# Mutating a minibinder against a Streptomycetaceae C2H2-type domain-containing protein

The target is a C2H2-type domain-containing protein from Streptomycetaceae, possibly a single domain of it. Its site consists mostly of strands, with adjoining loops and helical segments, and mixes aromatic side chains with acidic and other polar ones.

Target sequence: MGSQYGSDHAGFGCAACCAEDALVAQAHHQSHNGVRVERMIQDDSHFIVSVQRCGLCSQAFASVFTEYVDWVASQDAQYRTVLPITDAEADDLMAGRLSPHRVGALGHGRRHLQSDWPSEADKPSVYWDSGVFEVREGY

Starting minibinder, 85 residues: MAKPLFDTERTIRMKKLFEKYSDRLKEEFMELIGPDELGKYGLRLKMIDLDDGSVILFVELKHRETGIRYEATVEDDEIEIERLN

Every structure and outcome described here comes from computation, and none has been measured.

At the start, the binder's N-terminal loop lays L5 and F6 against the target's strands. Binder K15, in helix 1, pairs with target E67, while side chains from two helices and two strands gather around target W71. Each step mutates the running best and is compared with it.

## Step 1: L to D at position 5

Changing L to D at position 5 gives a predicted loss. In the binder's loop, leucine lies against target F65, Y79, W117, P124 and their neighbours, with backbone hydrogen bonds to Q30, Q78 and R80. With aspartate, the binder cannot be placed reliably, probably because this largely nonpolar hollow poorly accommodates a charge. Leucine stays.

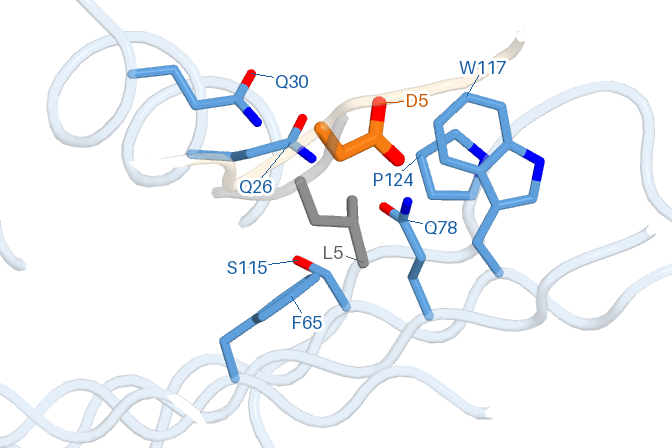
L to D at position 5, overlaid on the earlier pose, with the old side chain gray, the new one orange and target residues including F65, W117 and P124 blue. Throughout, dashed lines are the polar contacts of just the one model drawn; the discussion ignores those that don't recur across predictions.

## Step 2: L to I at position 61

Replacing L with I at position 61, in strand 2, leaves predicted affinity about the same. Either isomer touches target W71. The binder shifts, gaining a salt bridge from its K15 to target D76 while its L5 loses target F65 and R80. These changes may offset one another, and the mutation is dropped.

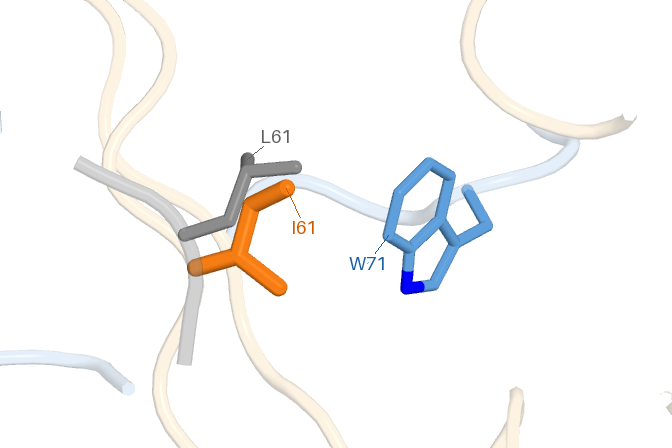
L to I at position 61, beside target W71.

## Step 3: M to F at position 1

The mutation of M to F at position 1 outperforms the running best in silico. Methionine at the tip of the loop rests on target W117, whereas phenylalanine finds no consistent partner, so the contacts do not explain the gain. F1 is carried forward.

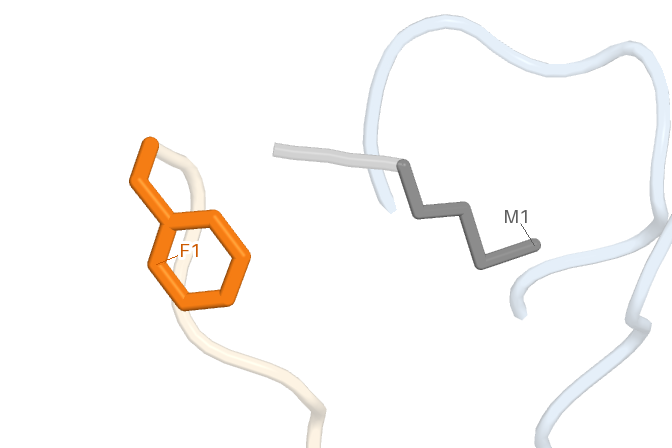
M to F at position 1, with the old binder overlaid on the new pose and no target residue near enough to draw.

## Step 4: L to I at position 45

With L changed to I at position 45, the modelled interface is about as good as before. This strand 1 leucine only grazes target D44, S45 and H46. Isoleucine leans on H46 and makes a backbone hydrogen bond to S45, but the added contacts bring no clear benefit. Leucine remains.

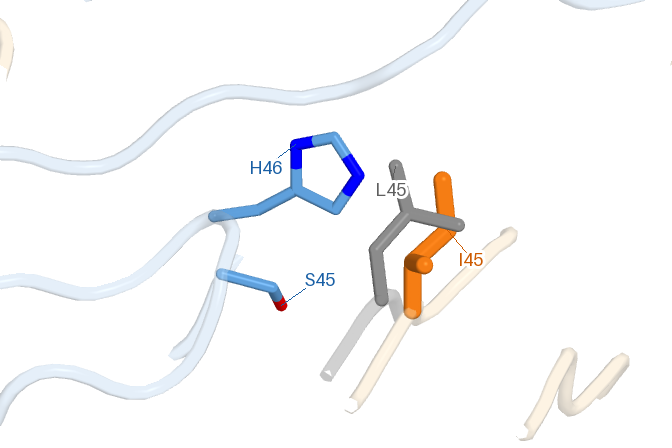
L to I at position 45, with target S45 and H46.

## Step 5: K to L at position 15

Mutating K to L at position 15 is expected to reduce affinity. The helix 1 lysine forms a salt bridge with target E67, and the leucine variant has no dependable binding arrangement. The carboxylate presumably needs a polar partner, which leucine cannot supply. The mutation is discarded.

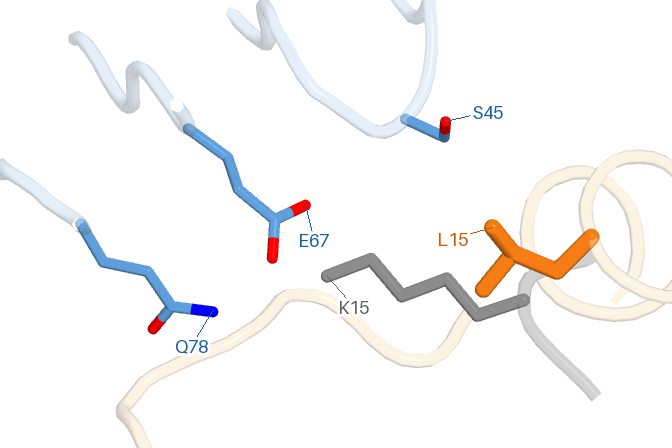
K to L at position 15, near target S45, E67 and Q78.

## Step 6: F to I at position 6

Predicted affinity decreases when F becomes I at position 6. The loop's phenyl ring sits against target I48, F65 and R80; with isoleucine, the binder's placement becomes uncertain. A shorter, branched side chain may fail to cover a surface that suits a flat ring. The running best stands.

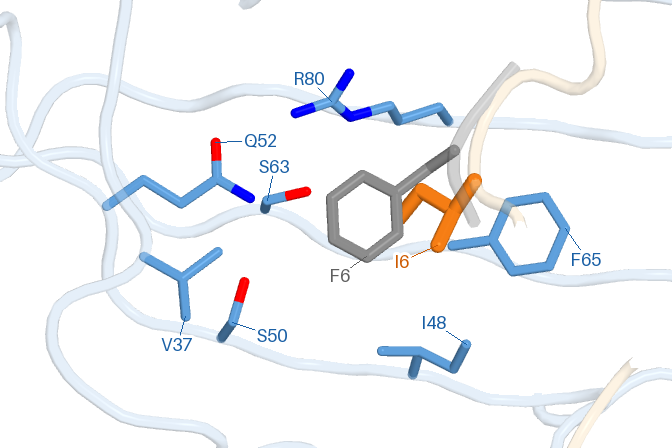
F to I at position 6, among target residues including I48, F65 and R80.

## Step 7: R to K at position 10

Exchanging R for K at position 10 makes little predicted difference. Both side chains merely brush target D43 from helix 1, and both are positive, which may explain the tolerance. Binder R44 also loses contact with target H46, at no evident cost. The variant is set aside.

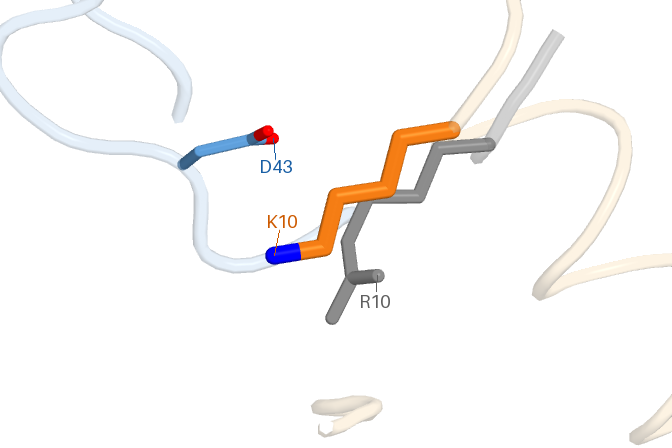
R to K at position 10, beside target D43.

## Step 8: P to V at position 4

Changing P to V at position 4 brings a predicted gain. Proline scarcely reaches target Q78, and valine only skims Q78 and W117. Next door, however, binder K3 gains a salt bridge to target D76 and a hydrogen bond to its backbone, although binder L5 loses target F65 and W117. Removing proline's constraint may let the loop settle more favorably. V4 is kept.

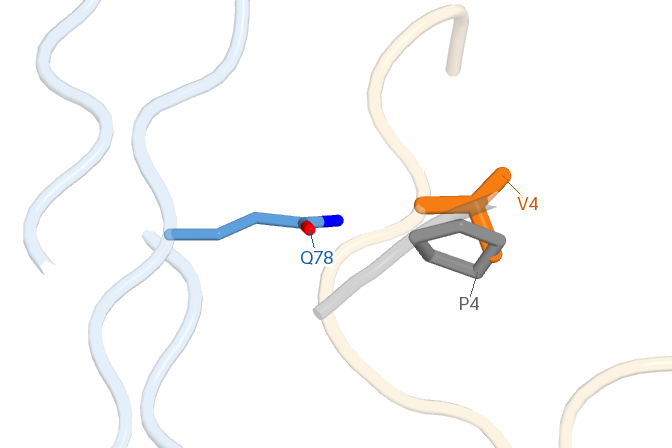
P to V at position 4, near target Q78.

## Step 9: F to R at position 18 and L to S at position 61

Together, F to R at position 18 and L to S at position 61 underperform in silico. The original residues, in helix 1 and strand 2, both press against target W71. Arginine instead pairs with target D76, and serine hydrogen-bonds to W71, while binder K3 loses its own salt bridge to D76. Polar contacts seem a poor substitute for nonpolar cover around the indole, though neither mutation can be blamed individually. Both are dropped.

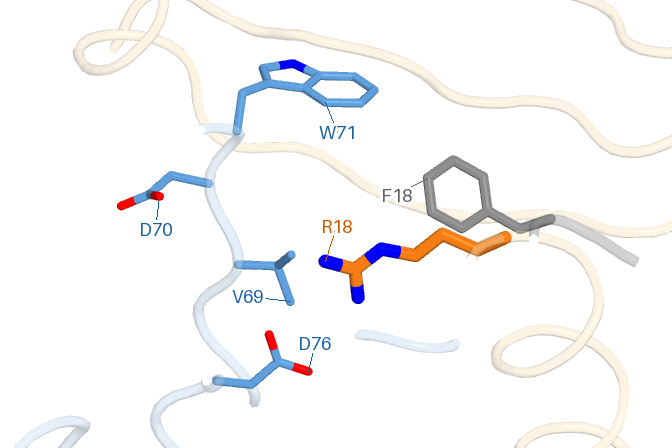
F to R at position 18, with target V69, D70, W71 and D76.

## Step 10: K to Y at position 3

The modelled interface deteriorates on mutating K to Y at position 3. The loop lysine forms a salt bridge with target D76 and hydrogen bonds to the backbones of D76 and S119. Tyrosine gives these up to lie against target W117 and P124. A flexible, positive hydrogen-bond donor appears better suited here, and K3 stays.

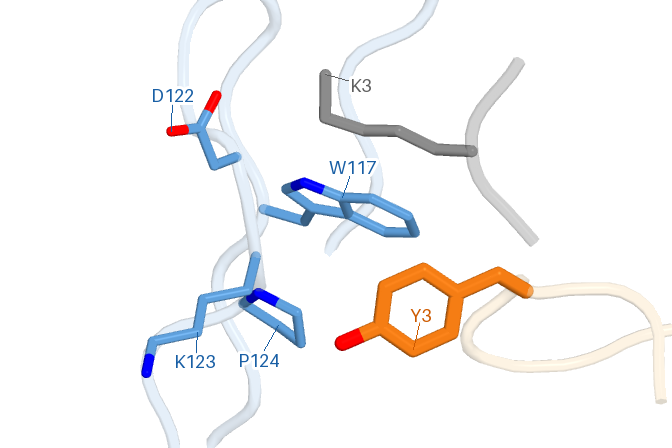
K to Y at position 3, with the old binder overlaid on the new pose, near target W117, D122, K123 and P124.

## Step 11: R to N at position 10

Changing R to N at position 10 is roughly neutral in silico. In the running best, arginine now touches target D43 and hydrogen-bonds to its backbone, whereas asparagine hardly reaches it. That bond apparently contributes little. The mutation is not adopted.

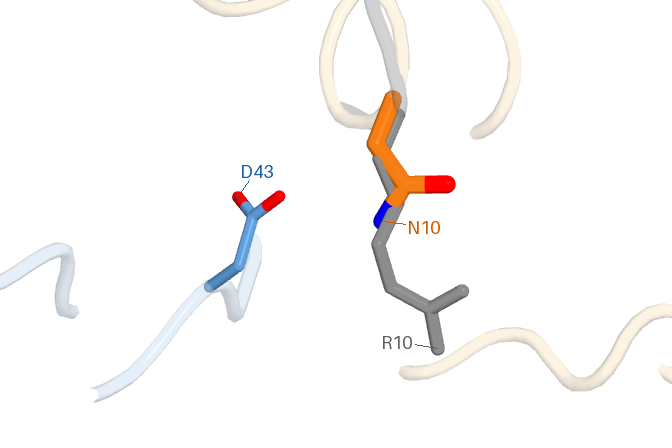
R to N at position 10, beside target D43.

## Step 12: F to Y at position 6

Predicted affinity increases with F to Y at position 6. Tyrosine preserves the ring's contacts with target I48, F65 and R80 and adds a hydrogen bond to target Q52. Taken with the isoleucine result, this suggests a pocket that favors an aromatic ring and offers a polar partner at its edge. Y6 joins the running best.

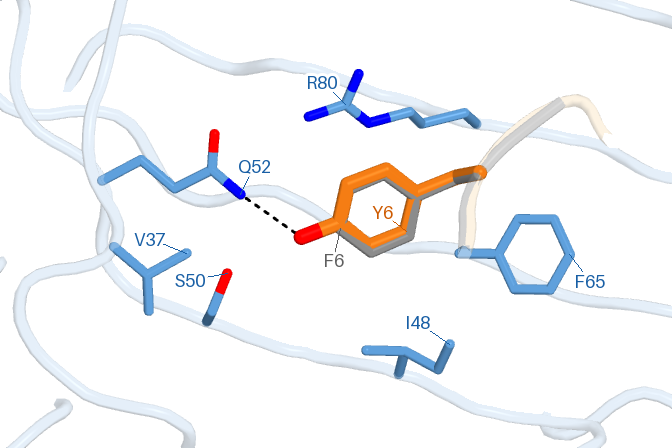
F to Y at position 6, with target residues including I48, Q52, F65 and R80.

## Step 13: T to V at position 11 and R to A at position 44

Combining T to V at position 11 with R to A at position 44 produces a large predicted gain. In helix 1, valine keeps threonine's contact with target I48 and adds S45. In strand 1, alanine still touches target H46 and Y139 but lacks arginine's hydrogen bond to H46 and salt bridge to E137. Elsewhere, binder K46 meets target D44, and binder S22 loses its hydrogen bond to target W71.

Valine may suit the nonpolar I48, and alanine may let the strand sit closer, but their contributions cannot be separated. Both are carried forward.

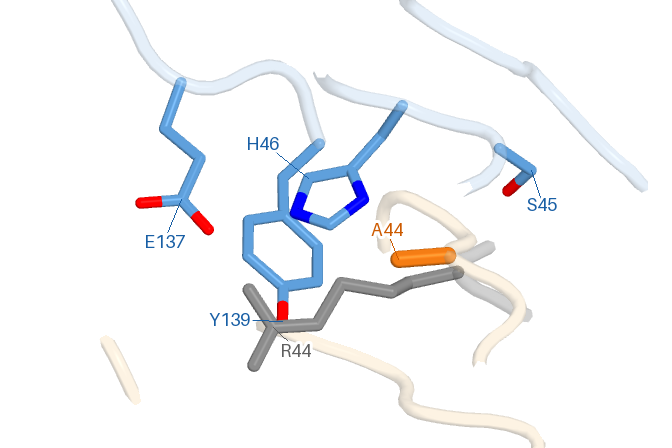
R to A at position 44, with target S45, H46, E137 and Y139.

## Step 14: R to K at position 10 and K to Y at position 15

The modelled interface improves with R to K at position 10 and K to Y at position 15, both in helix 1. Position 10 touches target D43 either way. At position 15, the salt bridge to target E67 becomes a hydrogen bond, and tyrosine also rests on target S45. Binder F1 gains contact with target W71.

Since R to K alone is neutral in step 7, albeit in an earlier design, tyrosine is the likelier contributor. Unlike leucine, it still offers E67 a polar partner. Both mutations are kept.

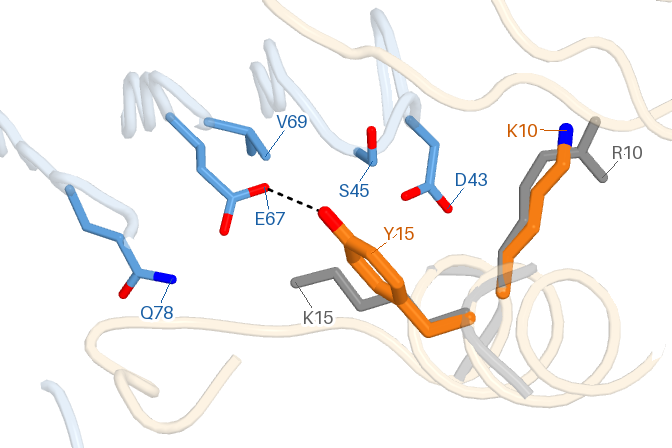
K to Y at position 15 and R to K at position 10, with target residues including D43, S45 and E67.

## Step 15: F to H at position 1 and L to V at position 38

Pairing F to H at position 1 with L to V at position 38 causes a large predicted loss. By now binder F1 spreads across target V69, W71, S74, Q75 and D76; histidine retains only D76, to which it hydrogen-bonds. In helix 2, valine keeps leucine's contact with target W71 but loses V72. Binder K3 also loses its salt bridge to target D76. Thinner nonpolar cover around W71 is a plausible cause, though this step cannot apportion it. Neither mutation is retained.

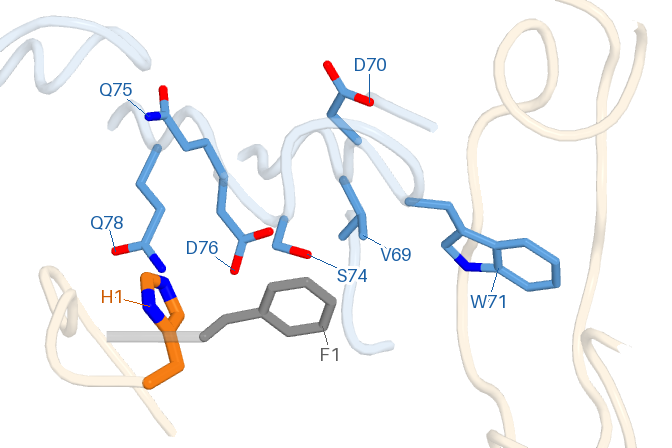
F to H at position 1, near target residues including V69, W71 and D76.

## Step 16: M to R at position 14

Mutating M to R at position 14 is expected to reduce affinity sharply. The helix 1 methionine lies against target D44, while arginine touches S45 and forms a salt bridge with D43, as does binder K10. Meanwhile, binder T8 loses its hydrogen bond to target D43, and binder F1 loses target W71 and S74. The new charge pairs may displace the N-terminal loop. Methionine stays.

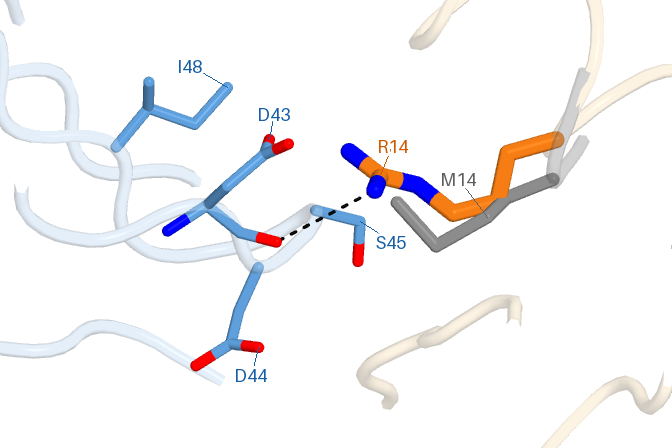
M to R at position 14, with target D43, D44, S45 and I48.

## Step 17: A to F at position 44

The modelled interface deteriorates markedly with A to F at position 44. Alanine touches target H46 and Y139, but phenylalanine keeps only H46. Binder T8 also parts from target D43, and binder F1 from target W71. Bulk here may disturb the seating of the whole binder, a reading consistent with step 13. A44 remains.

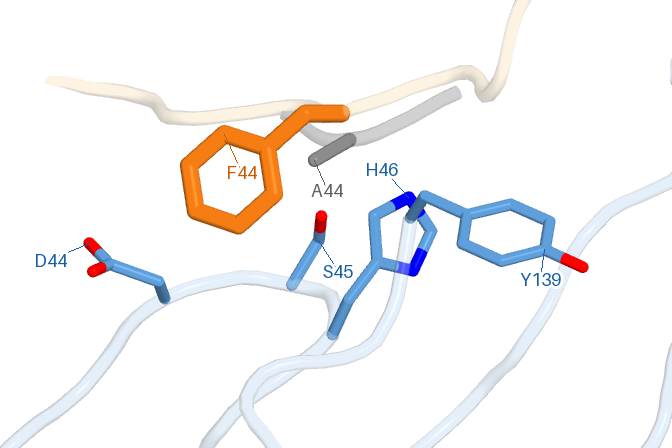
A to F at position 44, with target D44, S45, H46 and Y139.

## Step 18: G to A at position 42

Changing G to A at position 42 underperforms in silico. The strand 1 glycine has only glancing contact with target V69 and Y139. Alanine meets Y139 more fully, but binder F1 loses target W71. There may be too little room for a methyl group, or the backbone may need glycine's flexibility. Glycine is retained.

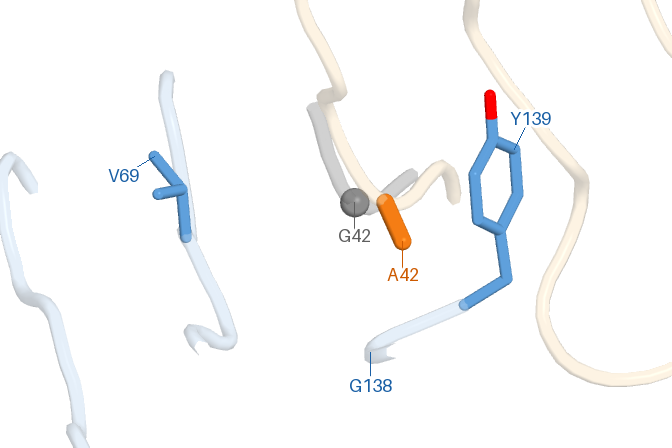
G to A at position 42, near target V69, G138 and Y139.

## Step 19: L to V at position 38

On its own, L to V at position 38 decreases predicted affinity. Both side chains reach target W71 and V72 from helix 2, so the contacts offer no clear explanation, though valine may fit less snugly. The loss is smaller than in step 15, suggesting that histidine at position 1 adds to the damage there. L38 stays.

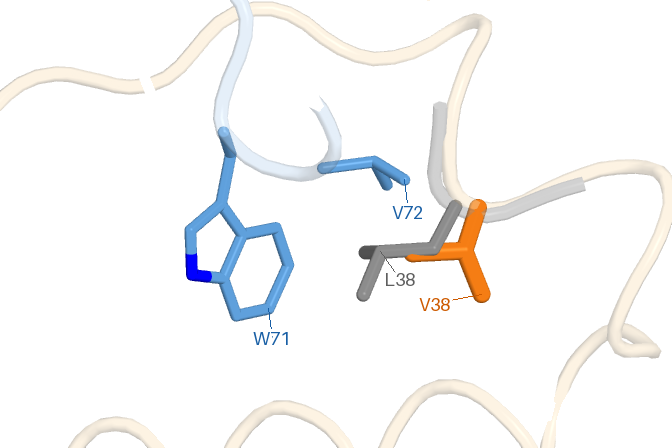
L to V at position 38, beside target W71 and V72.

## The resulting design

The overall best is the design from step 14. It carries M to F at position 1, P to V at 4, F to Y at 6, R to K at 10, T to V at 11, K to Y at 15 and R to A at 44. It far outperforms the starting design in silico, and its interface is predicted with confidence.

Final sequence: FAKVLYDTEKVIRMYKLFEKYSDRLKEEFMELIGPDELGKYGLALKMIDLDDGSVILFVELKHRETGIRYEATVEDDEIEIERLN

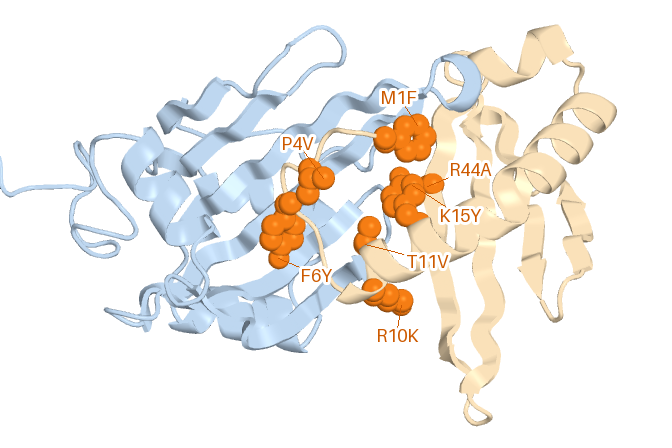
The whole final complex, with the target pale blue, the binder pale orange and side chains that differ from the start as orange spheres.

## What this target wants from a binder

The predictions favor an N-terminal loop anchored along the target's strands. Binder L5 fills the hollow by target Y79, W117 and P124, binder Y6 covers target I48 and F65 while bonding to Q52, and binder K3 pairs with target D76. Valine is preferred to proline at position 4.

They also favor a largely nonpolar enclosure for target W71, built from binder F1, F18, L25, F29, L38, L43 and L61. In helix 1, position 15 appears to need a hydrogen-bond donor for target E67, methionine is preferred to arginine at 14, and position 10 is tolerant. Strand 1 fares best with small residues at 42 and 44, near target Y139, with A44 favored in combination with binder V11.

The changes to avoid, by these predictions, are a negative charge at position 5, loss of the ring at 6, bulk at 42 or 44, and shorter or more polar side chains around target W71. New salt bridges do not appear to compensate for the packing they displace.